A binder for this site on a bacterial ACT domain-containing protein faces a mixed chemical problem: nonpolar side chains lie among basic, acidic and neutral polar groups, spread over helix, strand and loop. All structures and outcomes described here come from computation, and none reflects a measured affinity.

Target sequence: MATEPKEYLVITAVGPDRVGLVEKITQFLLEVGCNIEDSKMAAFCGEFAIILLVSGEASGLDKVSSSLDVLKERTGLDFHSKRTSPKSVADSALPCRLQASCLDHPGVVHKFSAALSRRGINIESLETTTQAAPMSGTPIFQLEARLSVPRQINLHDLRKELEEIGMRENIDIEFSVLTKR

Starting minibinder, 92 residues: NEEEEYEEALEQAKEQLRYLIEAAREEGLDSDDAQDLIQLARALIAYYANSDSPRDKEIAQFLKEQALQLVDRGDFSEEFKEIFRRIIEAVQ

In silico complex, binder last:
């Protein structure tokens, strides 16, 4: 039996959250012979969202793409898919982390994302939360971002710019290179 | 080609390390900024050292050697030199 090349599909789904959504999606992918390479999922205020990177033979991926209406009927979620290919891992970028915390106020994410964008820095993942401080009940905003920093960018200059934003906006920040790959 | 990519990666890493070490000296060892800069320098070296790539491991060794030379030859206090040597020698 000839070995066929592995191909890739990105799948997104969104809709009302309910028990068993991940199980139903993964069961279908298994039935068509596809493998999940990576996934991210969240549920907010009763709404479920997931993004998956799936691999398999072209015929299996085509079956997934042509079956989105069936998946919608089974799950109640709105599905989309797109063929993709993996990028080679570039040795031109360093993985870095930015953490920020402050009293909640508008525009915090935008201030940092704008600075990063001006320097050509991609945000690979971003998570934000707001929690009441244990003693005062004051809303505390927290941000964690994983960054792909091109190696030609001066890390000291970048750290200094991020810290200047923090000083102006009263935001505690921490910036580092991620040492695990 | 791979030889040009290696030389460019090494040169960029060396320049980053030099900037971090010099900035940490200018800030003074008792400042939070200097401590953060020393830890950035350590993390940069560790990033290369923790790689499965033999070329990245070579870069890490080169960076360790350069860092020690920059500190030993530079106008740094003996306290800074000792702290930095300990941090760099601990990177695996």
């Amino acid at each position: 039996m000839a070995t066929e090349p592995k191909e890739y599909l990105v799948i997104t789904a969104v809709g009302p959250d309910r028990v068993g959504l991940v199980e139903k999606i993964t069961q279908f992918l298994l039935e068509v012979g596809c493998n999940i390479e990576d996934s991210k999922m969240a549920a907010f205020c009763g709404e479920f969202a997931i993004i998956l990177l799936v691999s398999g033979e072209a015929s299996g991926l085509d079956k997934v793409s042509s079956s989105l209406d069936v998946l919608k009927e089974r799950t109640g979620l709105d599905f989309h898919s797109k063929r993709t290919s993996p990028k080679s891992v570039a040795d031109s970028a360093l993985p870095c982390r930015l953490q920020a915390s402050c009293l909640d106020h508008p525009g915090v994410v935008h201030k940092f994302s704008a600075a990063l964008s001006r320097r050509g820095i991609n945000i690979e993942s971003l998570e934000t939360t707001t929690q009441a401080a244990p003693m005062s009940g004051t809303p505390i905003f927290q941000l964690e971002a994983r960054l792909s920093v091109p190696r030609q960018i001066n890390l000291h200059d970048l750290r200094k710019e991020l810290e200047e934003i923090g000083m102006r906006e009263n935001i505690d920040i921490e910036f580092s290179v991620l040492t695990k790959r | 080609n791979e030889e040009e990519e290696y030389e460019e990666a090494l040169e960029q890493a060396k320049e980053q390390l030099r900037y971090l070490i010099e900035a940490a000296r200018e800030e003074g060892l008792d400042s939070d900024d200097a401590q953060d800069l020393i830890q950035l320098a350590r993390a940069l070296i560790a990033y290369y050292a923790n790689s499965d790539s033999p070329r990245d491991k070579e870069i890490a060794q080169f960076l360790k050697e350069q860092a020690l030379q920059l500190v030993d030859r530079g106008d740094f206090s003996e306290e800074f030199k000792e702290i930095f040597r300990r941090i760099i020698e601990a990177v695996q």

Each mutant is made from, and compared with, the best design so far, called the template. Substituted positions always belong to the binder.

The first mutant changes Q to L at position 16 in helix 1. The glutamine hydrogen-bonds to the target backbone at R151, I153 and L155 and rests against N154 and L155. Predicted affinity falls sharply, and no reliable binding mode emerges. Leucine cannot form side-chain hydrogen bonds, so it probably leaves those backbone groups without a partner.

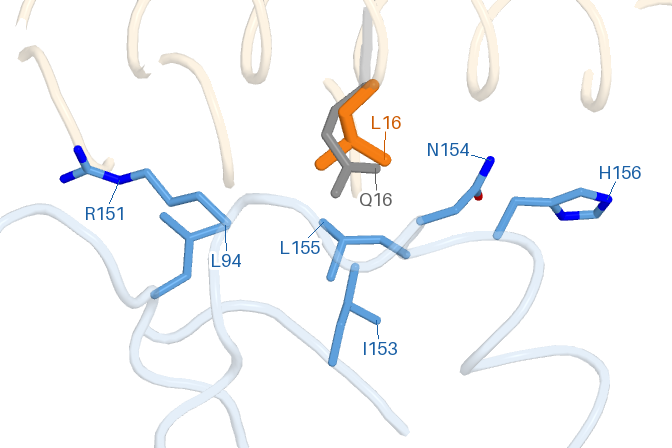
Q to L at position 16, overlaid on the template's pose near target R151, I153 and L155, with the old side chain gray, the new orange and target residues blue. The close-ups each come from a single predicted structure, whose polar contacts are dashed; the description keeps to bonds found in a majority of the models.

The second mutant combines A to L at position 9 with Y to K at position 47. Binder A9 has no stable contact, whereas Y47, in helix 2, lies against target L94, P95, V177 and R181 and hydrogen-bonds to R181. The pair ranks far worse and cannot be placed with confidence. Losing the aromatic ring is a plausible cause, though neither substitution is isolated.

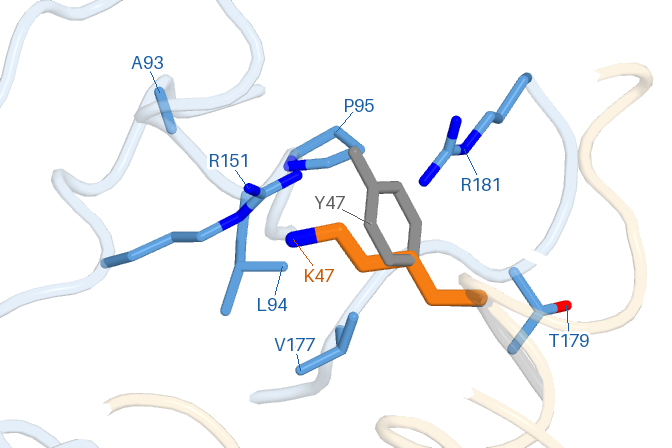
Y to K at position 47, overlaid on the template's pose near target L94, P95 and R181.

Next, Y to F at position 19 accompanies Y to F at position 47, removing hydroxyls from rings that touch target N154 and the L94 patch, respectively. Predicted binding is greatly reduced, and the complex is uncertain. Both rings remain, so at least one hydroxyl may matter, but the contacts do not show why.

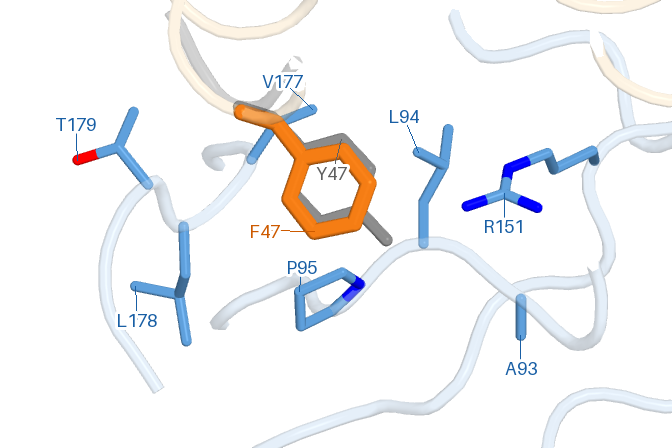
Y to F at position 47, with target L94, P95 and V177.

Changing Q to F at position 16 again replaces the amide that bonds to the target backbone. This is predicted to be very harmful, leaving no dependable pose. With leucine and phenylalanine faring alike, nonpolar bulk seems a poor replacement for those hydrogen bonds.

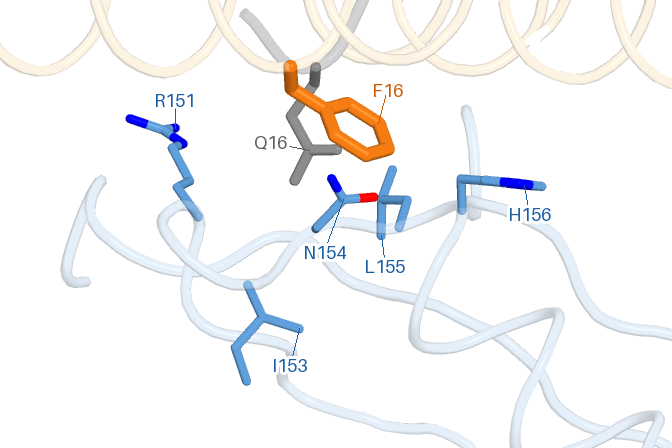
Q to F at position 16, overlaid on the template's pose near target I153, N154 and L155.

A single substitution, Y to S at position 47, removes the ring covering target L94 and P95. The mutant ranks far worse, with no well-defined docking. Serine keeps a hydroxyl but presumably lacks the reach and surface to cover this patch.

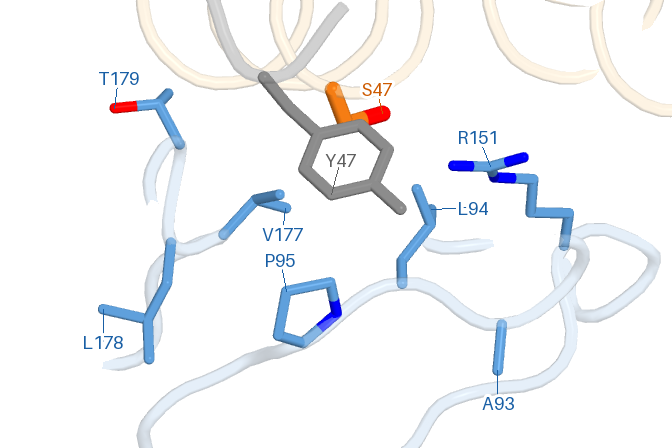
Y to S at position 47, with target L94, P95 and V177.

In helix 2, D to E at position 33 is paired with A to Q at position 43. The aspartate forms a salt bridge with target R159 near the like-charged E163, while the alanine only grazes target S176, V177 and T179. Predicted affinity rises, and this mutant becomes the template. Binder E33 keeps the same neighbors, while Q43 fits against all three of its own and hydrogen-bonds to the V177 backbone. Binder Y47 loses contact with V177 but gains a backbone hydrogen bond to target R181. Glutamine plausibly fills a gap beside the strand, although glutamate may also contribute.

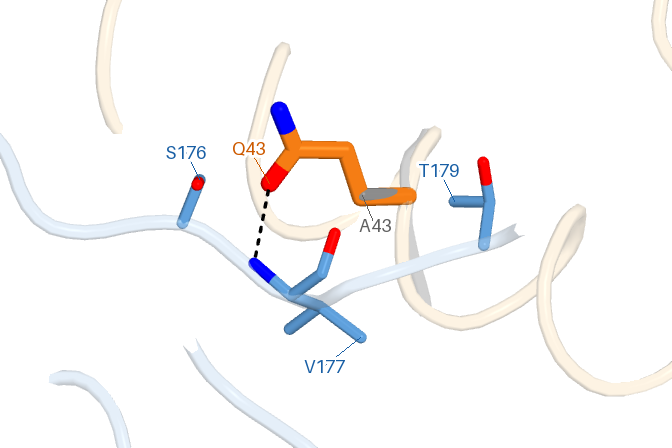
A to Q at position 43, with target S176, V177 and T179.

The substitution L to I at position 37 reshapes a helix 2 side chain lying against target H156. It is predicted to be helpful and is carried forward. Isoleucine still touches H156, and binder E33 gains a salt bridge to target K160. The altered branching may shift local packing in favor of that ion pair.

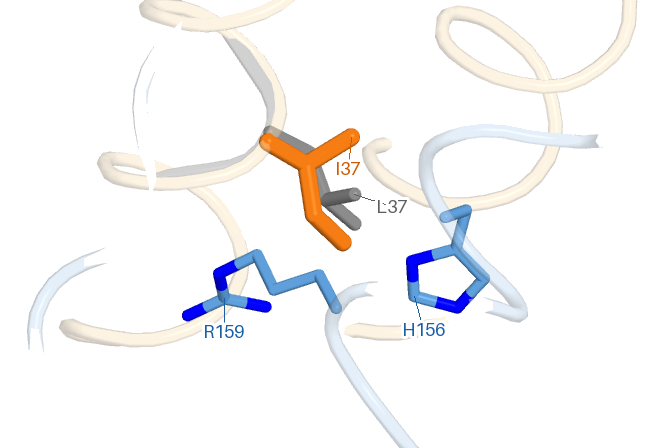
L to I at position 37, with target H156 and R159.

The following mutant carries I to T at position 37 and A to E at position 46, where the old residues touch target H156 and T179, respectively. Predicted binding is improved, and both enter the template. Each keeps its contact, and threonine adds a hydrogen bond to target R159. Binder Y19 and E27 now meet H156, the latter with a hydrogen bond, while E33 loses its bridge to R159 and Y47 its side-chain hydrogen bond to target R181. A small, branched, polar residue probably suits the histidine and arginine, but its share of the gain is unresolved.

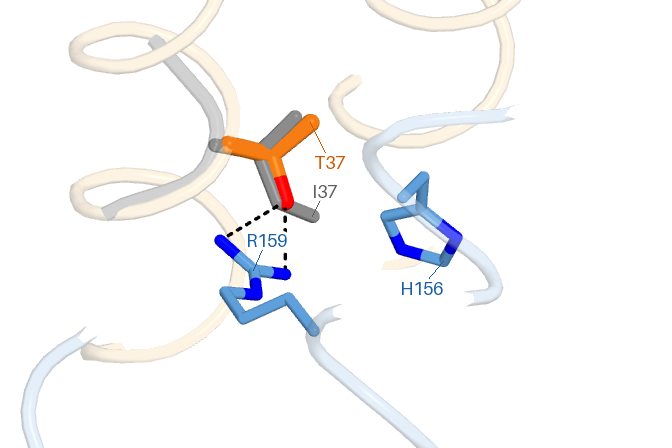
I to T at position 37, with target H156 and R159.

Another pair joins D to E at position 36 with Y to E at position 47. The aspartate makes a backbone hydrogen bond to target R159 near E163, and the tyrosine still contacts target L94, P95 and R181. Predicted affinity falls steeply, and no credible arrangement is found. A carboxylate on the largely nonpolar patch is the likelier cause, given the serine result at position 47.

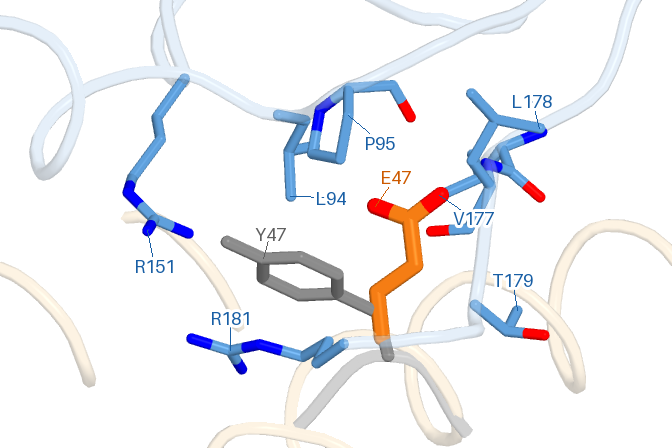
Y to E at position 47, overlaid on the template's pose near target L94, P95 and R181.

Two charges are reversed by E to K at position 27 and D to K at position 36. The glutamate, in helix 1, engages target H156 and forms a salt bridge with R159; the aspartate sits by target R159 and E163. This mutant ranks worse. Binder K27 has no lasting contact, while K36 pairs with E163 but presses against the like-charged R159. Binder E33 regains its R159 bridge, and T37 loses H156. The new ion pairs apparently fail to offset repulsion and lost histidine contacts.

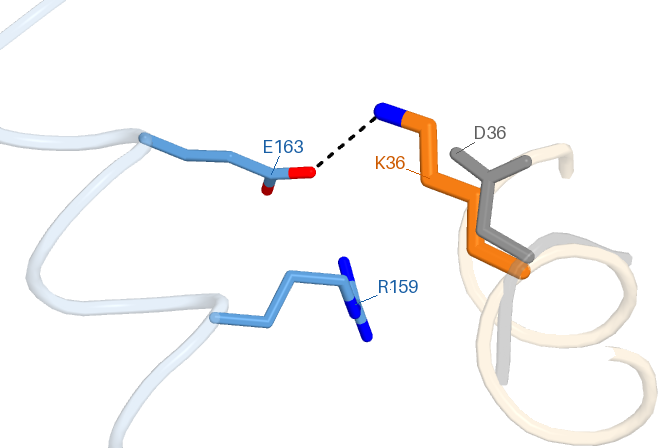
D to K at position 36, with target R159 and E163.

Next come L to M at position 40 and D to T at position 56. The leucine, in helix 2, nestles against target L155, R159 and F175; the aspartate, in helix 3, pairs with target R181. Predicted binding is essentially unchanged, and the template stays. Methionine keeps the same partners, suggesting that another flexible nonpolar chain fits. The R181 salt bridge disappears, along with some contacts of binder E27, D36 and Y47, at no evident net cost.

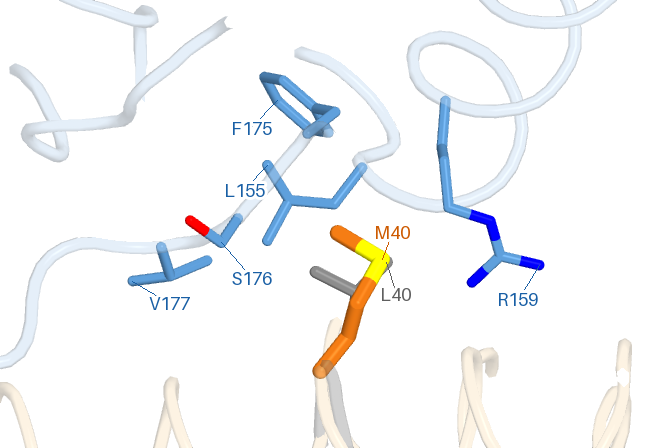
L to M at position 40, with target L155, R159 and F175.

In helix 1, Y to N at position 19 replaces a ring touching target N154 and H156. The substitution is predicted to be harmless but brings no gain and is not kept. Asparagine only brushes N154, while binder Q16 regains a hydrogen bond to the target R151 backbone. Either the ring contributes little or that bond compensates.

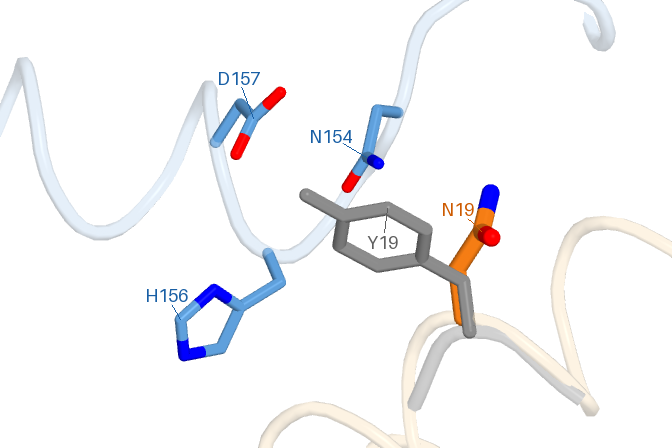
Y to N at position 19, with target N154, H156 and D157.

A further mutant has Y to N at position 48 and S to F at position 51. The tyrosine skims target L94, R151 and R181, and the serine, in a loop, touches R181. It ranks far worse and lacks a trustworthy pose. Phenylalanine may crowd R181, or the tyrosine may support the binder's fold; the contacts cannot decide.

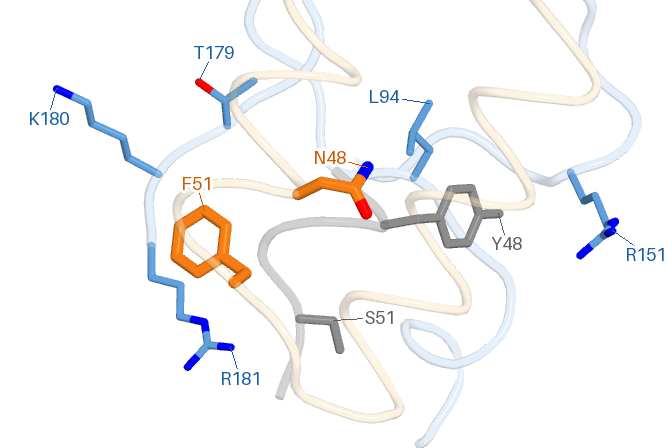
S to F at position 51 and Y to N at position 48, with target L94, R151 and R181.

Combining L to Q at position 40 with E to L at position 46 alters the residue against target L155, R159 and F175 and the one against T179. Predicted binding is severely reduced, with the placement unresolved. Burying an amide against leucine and phenylalanine is probably costly, though position 46 may share responsibility.

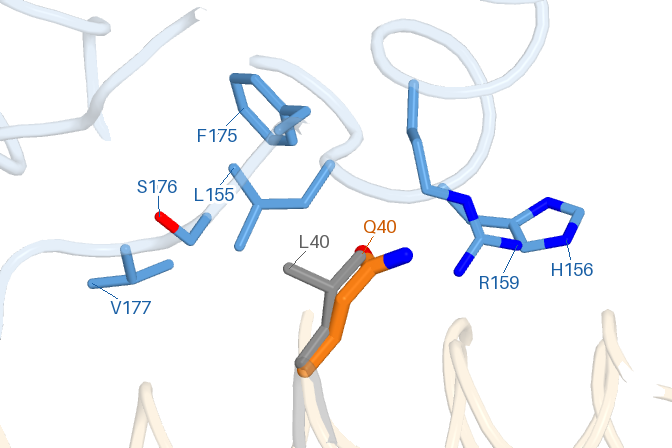
L to Q at position 40, overlaid on the template's pose near target L155, R159 and F175.

The substitutions A to F at position 23 and Q to K at position 43 replace a helix 1 methyl group against target H156 and the amide bonded to target V177. Together they are predicted to be very harmful, and no convincing complex forms. Crowding at the histidine, a lost backbone bond, or both could explain this.

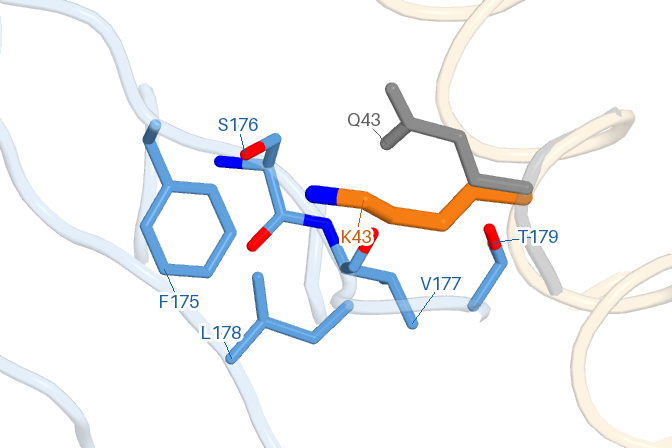
Q to K at position 43, overlaid on the template's pose near target S176, V177 and T179.

Within helix 2, L to I at position 44 and E to D at position 46 change residues touching target L94 and T179, respectively. Predicted affinity falls. Aspartate still reaches T179, but isoleucine contacts target L155 instead of L94. Uncovering L94 may be the cost, although both new residues also favor helices less.

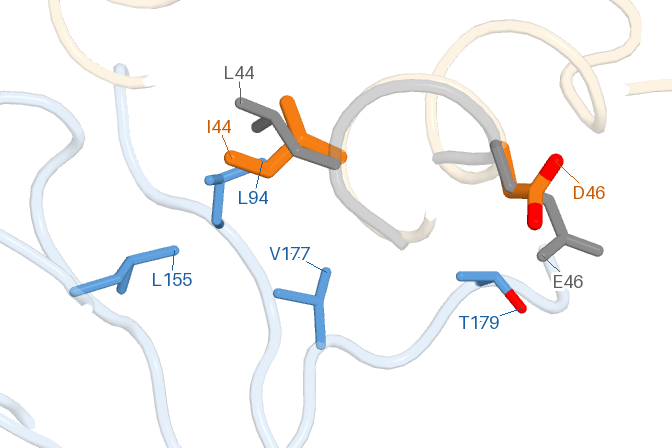
L to I at position 44 and E to D at position 46, with target L94, L155 and T179.

The best design overall carries D to E at position 33, L to T at position 37, A to Q at position 43 and A to E at position 46. It ranks far better than the start, and its interface is confidently predicted.

Final sequence: NEEEEYEEALEQAKEQLRYLIEAAREEGLDSDEAQDTIQLARQLIEYYANSDSPRDKEIAQFLKEQALQLVDRGDFSEEFKEIFRRIIEAVQ

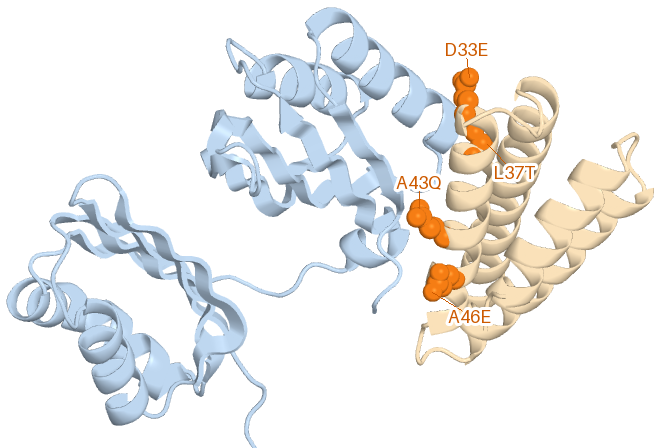
The final complex, with the target pale blue, the binder pale orange and side chains that differ from the start as orange spheres.

The predictions favor a binder with glutamine at position 16, bonding to the target backbone at I153 and L155, and tyrosine at 47, covering target L94, P95 and R181. Paired substitutions suggest, less firmly, leucine or methionine at 40 against target L155 and F175, glutamine at 43 beside V177, and leucine at 44 against L94. Around target H156, R159 and K160, the favored binder offers alanine at 23, threonine at 37 and acidic residues at 27, 33 and 36. Binder positions 19 and 56 appear more tolerant. The predictions disfavor nonpolar residues at 16 and loss of the ring at 47, and probably also a polar residue at 40, bulk at 23 or 51, and added lysines facing this basic surface.